Target, an OmpW family protein from Pseudomonadota: MAQDRVGIKQGDVLLRVRTIAVVPTGRNGPILPALPTESVDVGHSVVPEIDLTYMATNHIGFELIAATSRHEIATVGPGTKNVGNIITTWVLPPTLTAQYHFNPKAKVRPYVGAGVNLTVFWNAFSTRALEAVAGRTPVQLPTSVGWALQAGTDIDISKKFFVNIDVKYLDVGTRARLFSAGLGLQRVQVDVNPVVVGVGLGVRL

Starting nanobody (VHH), numbered sequentially along the chain: DVQLQASGGGSVQAGGSLRLSCVASQNISKYKLVGWYRQVPGSQRERVALILVEYINYAGSVEGRFTISRDNAKNSIYLQMNNLKPEDSAVYYCRATRYGSYWGQGTQVTVSS

Computed backbone of the complex, before any changes:
Amino acid sequence: MAQDRVGIKQGDVLLRVRTIAVVPTGRNGPILPALPTESVDVGHSVVPEIDLTYMATNHIGFELIAATSRHEIATVGPGTKNVGNIITTWVLPPTLTAQYHFNPKAKVRPYVGAGVNLTVFWNAFSTRALEAVAGRTPVQLPTSVGWALQAGTDIDISKKFFVNIDVKYLDVGTRARLFSAGLGLQRVQVDVNPVVVGVGLGVRL
Amino acid sequence: DVQLQASGGGSVQAGGSLRLSCVASQNISKYKLVGWYRQVPGSQRERVALILVEYINYAGSVEGRFTISRDNAKNSIYLQMNNLKPEDSAVYYCRATRYGSYWGQGTQVTVSS
């Protein structure tokens, strides 16, 4: 049986669920003022992601993206390399992109996009490993606003369902404040700047 | 909790040396952040030197003249002070930090012109 409707058109609403790998790529600053030769490294995470895309034209869509991921932050440097993870935080970067979809009537539909993210760091704590070394250390990670770039493709598998591959780069950075009982206030610039790679399944609503 | 006993202070002429010692009441090896601080009357207590794990840091005014060390076998923290200046006169306190901070009682250092 030949399918007589494939692709997307103006007015369509697309819902996708992805599994994503959130891979930080940024270079982080020194821990100031006490540890200028030491820095941090942000670990990767694998989580689900949900998004909703509205096609404003046959080619132009707007996508709202939500996910949250847990990341561990470790010290790096010659003096602190054996301390390990010092901060655990959840990262929530709601992202809005505008997308251009190539070949909207085709089964295989690549797209590119650009947009903005607003990233909230929540449930941020110093680890027991840090506190055993430097005392109680409440942590503040201020909200970040940045840009986003996106490329991906949808591939129809039926009239209603499709698979998705997506890659994003998010401009995400914050100046962490560590209120260490042993060291006093320490600041470190944390430039997460993740590459986010996902695969998923979508449905046309 | 740890109790810290500082000793080794005294009076010296400018250019002289002193070695401060701080003995802990229990195994000091589990205290990864240790240090020496000093206080002149009427001023805030200031950092002189610290050891954080393997990282050693000195205040700019003492770098090259003072050396902090620790001897876990003797439960002790040391501060070797060389080429002393009158500005180094203060009460010197040792500190050990784990989840909380613990201070020694202080030892007076007086450097004469």

Every structure and outcome below comes from computational prediction, and nothing has been measured in the laboratory.

## Mutant 1

Q: In the binder's CDR2, Leu52 rests against target Leu35 and Val133. Tyr55 touches target Leu35, Glu38 and Gly79 and hydrogen-bonds to the Ala34 backbone. What does Leu52→Val/Tyr55→Leu do?

A: The pair is predicted to boost binding and becomes the running best. Val52 sits between target Leu35 and Leu183, while Leu55 keeps only Glu38 and Gly79. In CDR3, Tyr99 trades its hydrogen bond to target Arg128 for a backbone bond to Glu131, and Arg98 loses its backbone bond to Gly135. Compact valine may fit better between the target's leucines, though neither replacement is tested alone.

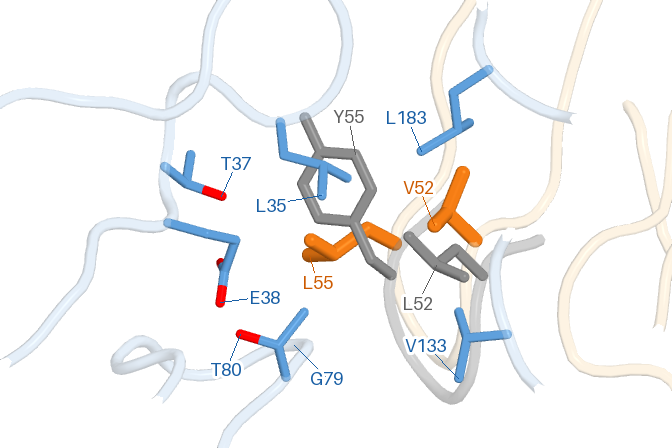
Leu52→Val/Tyr55→Leu near target Leu35, Gly79 and Leu183, with old side chains gray, new ones orange and target residues blue. These views use one predicted model apiece and draw its polar contacts as dashes; the discussion ignores those that don't recur across predictions.

## Mutant 2

Q: Binder Val53 contacts Val133 in the target's helix, and Leu55 meets target Glu38 and Gly79. How does Val53→Glu/Leu55→Met fare?

A: It is predicted to be severely damaging, and no reliable binding arrangement emerges. Burying a charged glutamate against hydrophobic Val133 could be costly, although methionine may contribute.

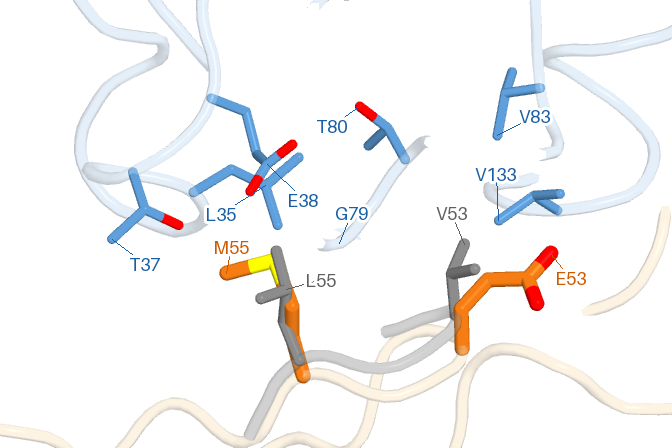
Val53→Glu/Leu55→Met beside target Glu38, Gly79, Val83 and Val133.

## Mutant 3

Q: Binder Tyr99 lies along target Arg128, Glu131 and Ala132, with backbone hydrogen bonds to Glu131 and Arg136. Val53 touches target Val133. What follows from Val53→Pro/Tyr99→Arg?

A: These replacements are predicted to diminish binding sharply, leaving the nanobody's position uncertain. Proline may distort CDR2, while arginine gives up a flat ring and brings positive charge toward target Arg128. Either could be responsible.

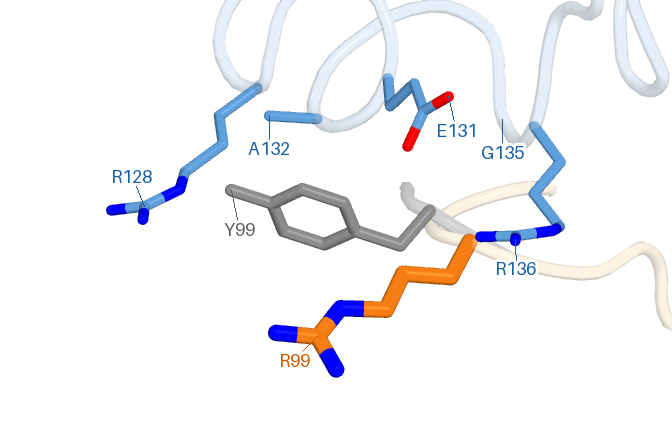
Tyr99→Arg with target Arg128, Glu131, Ala132 and Arg136.

## Mutant 4

Q: Leu33 in the binder's CDR1 nestles against target Gly182 and Leu183, and Arg95 in CDR3 hydrogen-bonds to the backbone of target Ala181 and Gly182. What is the effect of Leu33→His/Arg95→Gln?

A: The combination is predicted to be damaging. His33 hydrogen-bonds to the backbone of target Val133 and Gly182, and binder Tyr37 also bonds to Gly182. However, Gln95 only grazes Gly182, and Val52 loses target Leu183. The new polar contacts may not repay the loss of arginine's reach and leucine's hydrophobic surface.

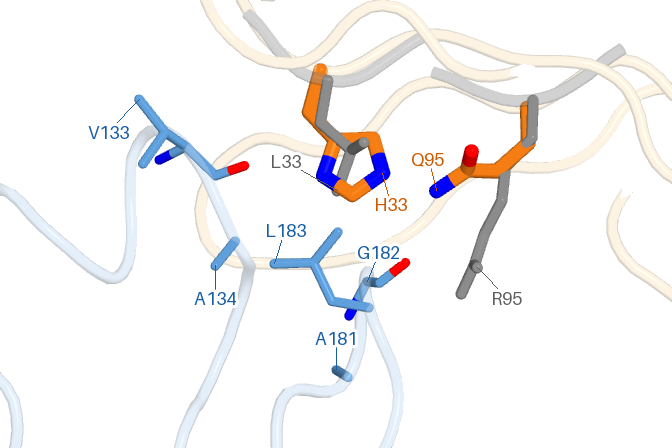
Leu33→His/Arg95→Gln near target Val133, Ala181, Gly182 and Leu183.

## Mutant 5

Q: Binder Leu33 contacts target Gly182 and Leu183, whereas Ser101 in CDR3 has no lasting contact. How does Leu33→Ile/Ser101→Gln compare with the running best?

A: It is predicted to diminish binding. Ile33 touches target Val133, Ala134 and Leu183, and Gln101 reaches Ala181, but binder Val53 loses target Val133. Isoleucine's different branching may disturb neighboring packing, though its effect cannot be separated from glutamine's.

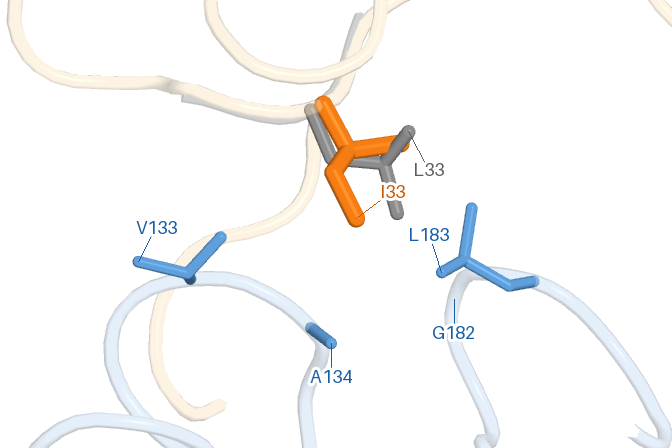
Leu33→Ile among target Val133, Ala134, Gly182 and Leu183.

## Mutant 6

Q: Binder Leu55 leans on target Glu38 and Gly79. What happens when Leu55→Tyr restores the starting residue?

A: The replacement is predicted to be tolerated, with essentially no change, so the running best keeps leucine. Tyr55 lies along the target loop at Leu35, Pro36 and Thr37, while binder Glu54 settles against Gly79 with a backbone hydrogen bond. The contacts gained and lost seem to balance.

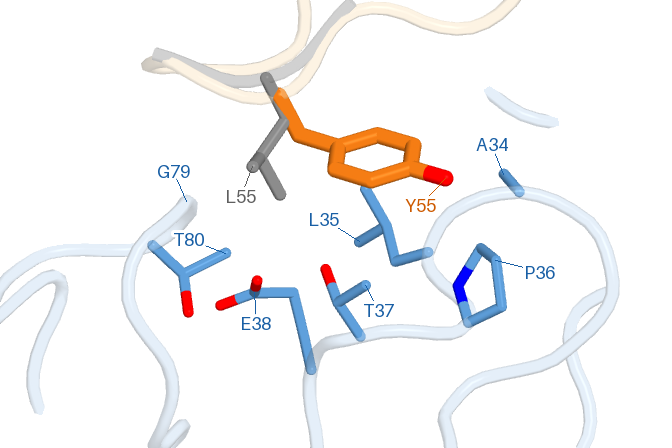
Leu55→Tyr beside target Leu35, Pro36, Thr37, Glu38 and Gly79.

## Mutant 7

Q: Binder Leu55 meets target Glu38 and Gly79, while Tyr99 covers target Arg128, Glu131 and Ala132. What does Leu55→Asn/Tyr99→Asn bring?

A: The pair is predicted to be highly damaging, and the modelling yields no trustworthy complex. Small, polar asparagine offers less packing surface at both positions, which may loosen CDR2 and CDR3 together.

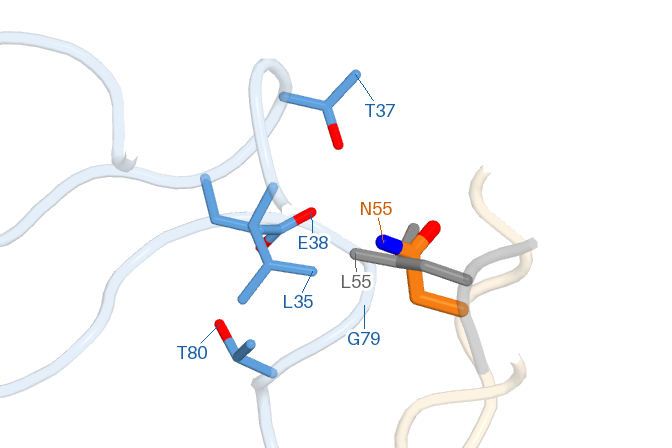
Leu55→Asn near target Leu35, Glu38 and Gly79.

## Mutant 8

Q: Arg98 in the binder's CDR3 touches Ala132 of the target's helix. How does Arg98→Trp fare?

A: This replacement is predicted to diminish binding. Trp98 still touches Ala132, and binder Tyr37 gains a hydrogen bond to the target's Gly182 backbone, so the contacts do not explain the decline. The large ring finds no additional partner.

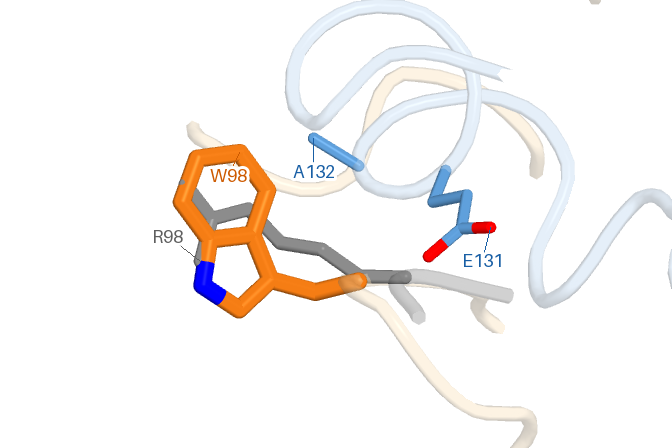
Arg98→Trp next to target Glu131 and Ala132.

## Mutant 9

Q: Binder Val52 sits between target Leu35 and Leu183, and Arg98 contacts target Ala132. What comes of Val52→Leu/Arg98→Trp?

A: Together they are predicted to be severely damaging, with no dependable placement on the target. Trp98 alone does less harm, suggesting that Leu52 adds to the problem. Leucine is accommodated in the starting design, however, so its cost probably depends on the surrounding residues.

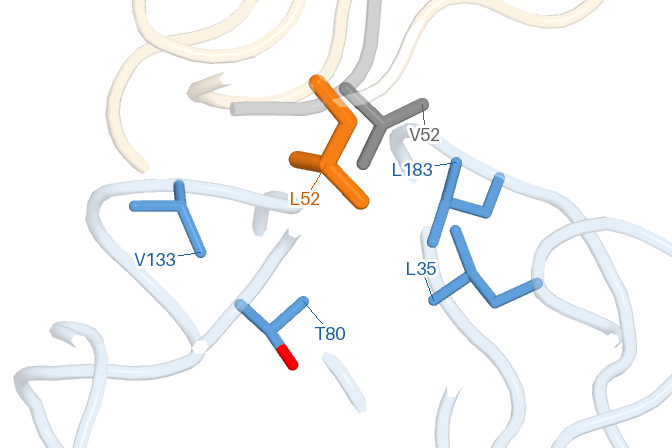
Val52→Leu with target Leu35, Val133 and Leu183.

## Mutant 10

Q: With binder Val52 flanked by target Leu35 and Leu183, what does Val52→Tyr do by itself?

A: It is predicted to diminish binding drastically, and the complex can no longer be modelled with confidence. A bulky ring with a polar hydroxyl probably fits poorly in this hydrophobic space, which has accepted the smaller valine and leucine.

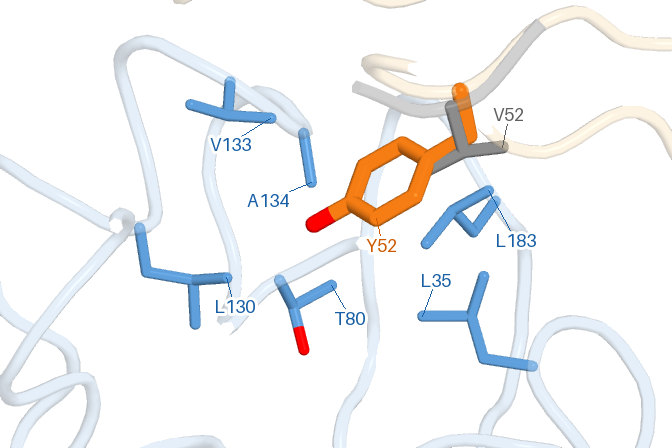
Val52→Tyr among target Leu35, Val133, Ala134 and Leu183.

## Mutant 11

Q: Glu54 in the binder's CDR2 only brushes target Pro78 and Gly79, and Ser101 has no stable partner. What is the result of Glu54→Phe/Ser101→Leu?

A: The pair is predicted to be advantageous and is carried forward as the running best. Phe54 packs against target Gly79 and forms a backbone hydrogen bond with it. Leu101 lightly touches target Ala181 and Gly182, while Arg95 loses its bond to Ala181. Glycine leaves the backbone exposed, which may suit a flat ring, but the gain cannot be assigned to either replacement alone.

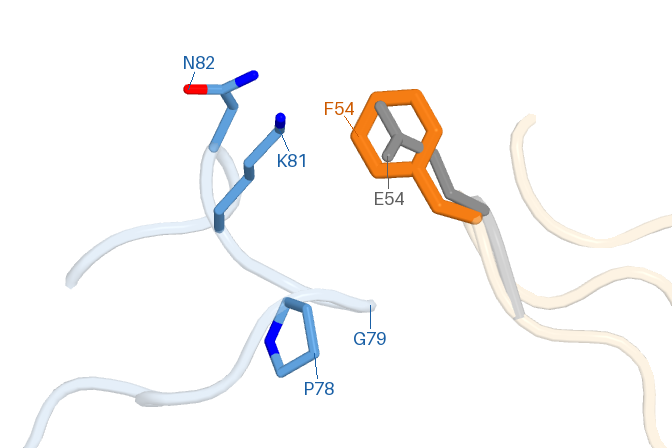
Glu54→Phe beside target Pro78, Gly79 and Lys81.

## Mutant 12

Q: Binder Leu33 now contacts target Ala134, Gly182 and Leu183, and Phe54 lies against target Gly79. How does Leu33→Lys/Phe54→Tyr compare?

A: These replacements are predicted to be very damaging, leaving no convincing bound arrangement. Lysine would bring a charge into a nonpolar patch, a plausible cause, although tyrosine's added hydroxyl may also matter.

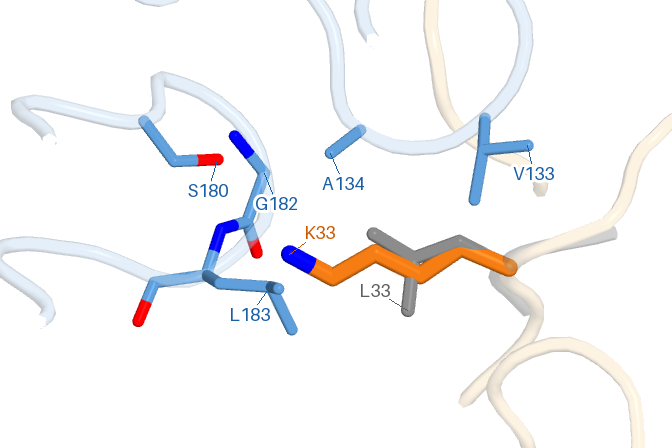
Leu33→Lys, overlaid on the earlier design's pose, near target Ala134, Gly182 and Leu183.

## Mutant 13

Q: Binder Val53 makes glancing contact with target Gly79, Val83 and Val133, while Thr97 in CDR3 rests on target Ala134. What does Val53→Pro/Thr97→Phe do?

A: The combination is predicted to diminish binding greatly, and where the nanobody would sit becomes unclear. Phenylalanine may crowd the helix at Ala134, and proline may strain CDR2. Both mutants containing Pro53 fare badly, but each carries a second replacement.

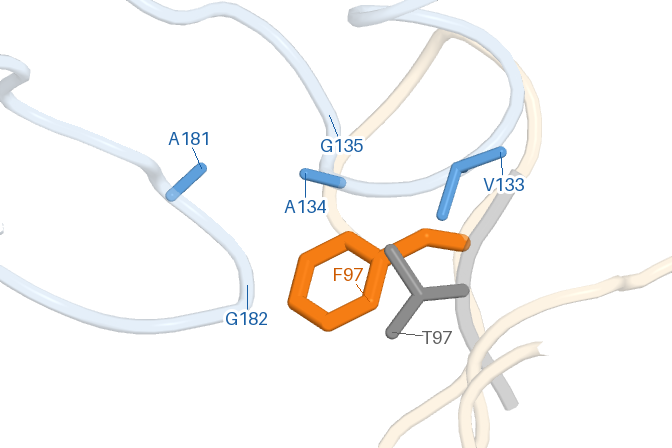
Thr97→Phe with target Val133, Ala134 and Gly135.

## Mutant 14

Q: Binder Leu55 still touches target Glu38 and Gly79. What does Leu55→Tyr do with Phe54 and Leu101 in place?

A: Here it is predicted to boost binding, and the mutant becomes the running best. Tyr55 spreads across target Leu35, Pro36 and Thr37 while keeping Gly79, which it gives up in mutant 6. Neighboring Phe54 may help it span both target loops. A replacement that is neutral in one background can help in another.

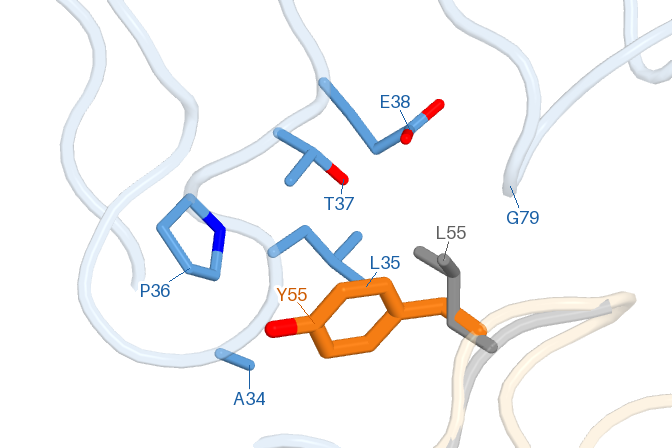
Leu55→Tyr along target Leu35, Pro36, Thr37 and Gly79.

## Mutant 15

Q: Binder Leu33 is surrounded by target Val133, Ala134, Gly182 and Leu183, and Phe54 contacts target Gly79. What follows from Leu33→Arg/Phe54→Tyr?

A: The pair is predicted to be severely damaging, with no credible docked structure. Like lysine, arginine would put a charge among nonpolar residues. Both mutants also carry Tyr54, however, so that explanation remains an inference.

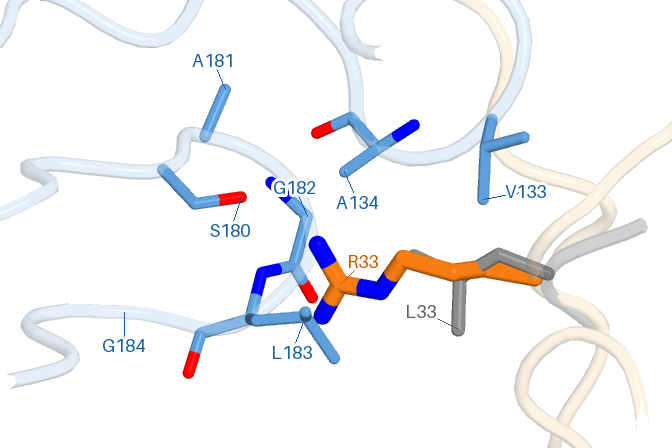
Leu33→Arg, overlaid on the earlier design's pose, near target Val133, Ala134, Gly182 and Leu183.

## The overall best

Mutant 14 is the overall best, with a confidently modelled interface and much better predicted binding than the start. Its net replacements are Leu52→Val/Glu54→Phe/Ser101→Leu, with position 55 back to tyrosine.

Final sequence: DVQLQASGGGSVQAGGSLRLSCVASQNISKYKLVGWYRQVPGSQRERVALIVVFYINYAGSVEGRFTISRDNAKNSIYLQMNNLKPEDSAVYYCRATRYGLYWGQGTQVTVSS

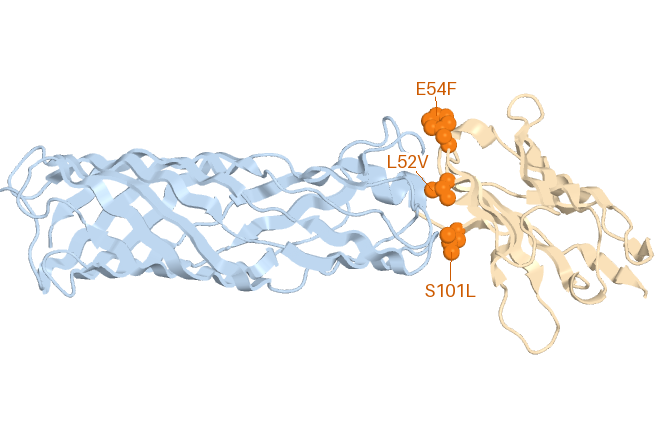
The whole final complex, with the target pale blue, the binder pale orange and side chains that differ from the start as orange spheres.

## What this target wants

The predictions favor moderately sized hydrophobic side chains at the core of the interface. Binder Leu33 joins the target's helix at Val133 and Ala134 to its loop at Gly182 and Leu183. Val52 fits between target Leu35 and Leu183, and Val53 meets target Val83 and Val133.

Around this core, they favor aromatic rings: binder Phe54 on target Gly79, Tyr55 across Leu35 to Thr37 and Gly79, and Tyr99 along the helix. The modelled hydrogen bonds go to the target's backbone, from binder Arg95 to Gly182, Asn57 to Ala34, Phe54 to Gly79, and Tyr99 to Glu131 and Arg136. Binder Lys32, Thr97 and Leu101 add packing on target Val133, Ala134 and Ala181, respectively.

The clearest things to avoid are tyrosine at binder position 52 and tryptophan at 98, each predicted to be damaging alone. Paired replacements argue more tentatively against charge at 33 or 53, isoleucine or histidine at 33, proline at 53, tyrosine at 54, methionine or asparagine at 55, a shorter side chain at 95, bulk at 97 and loss of the ring at 99.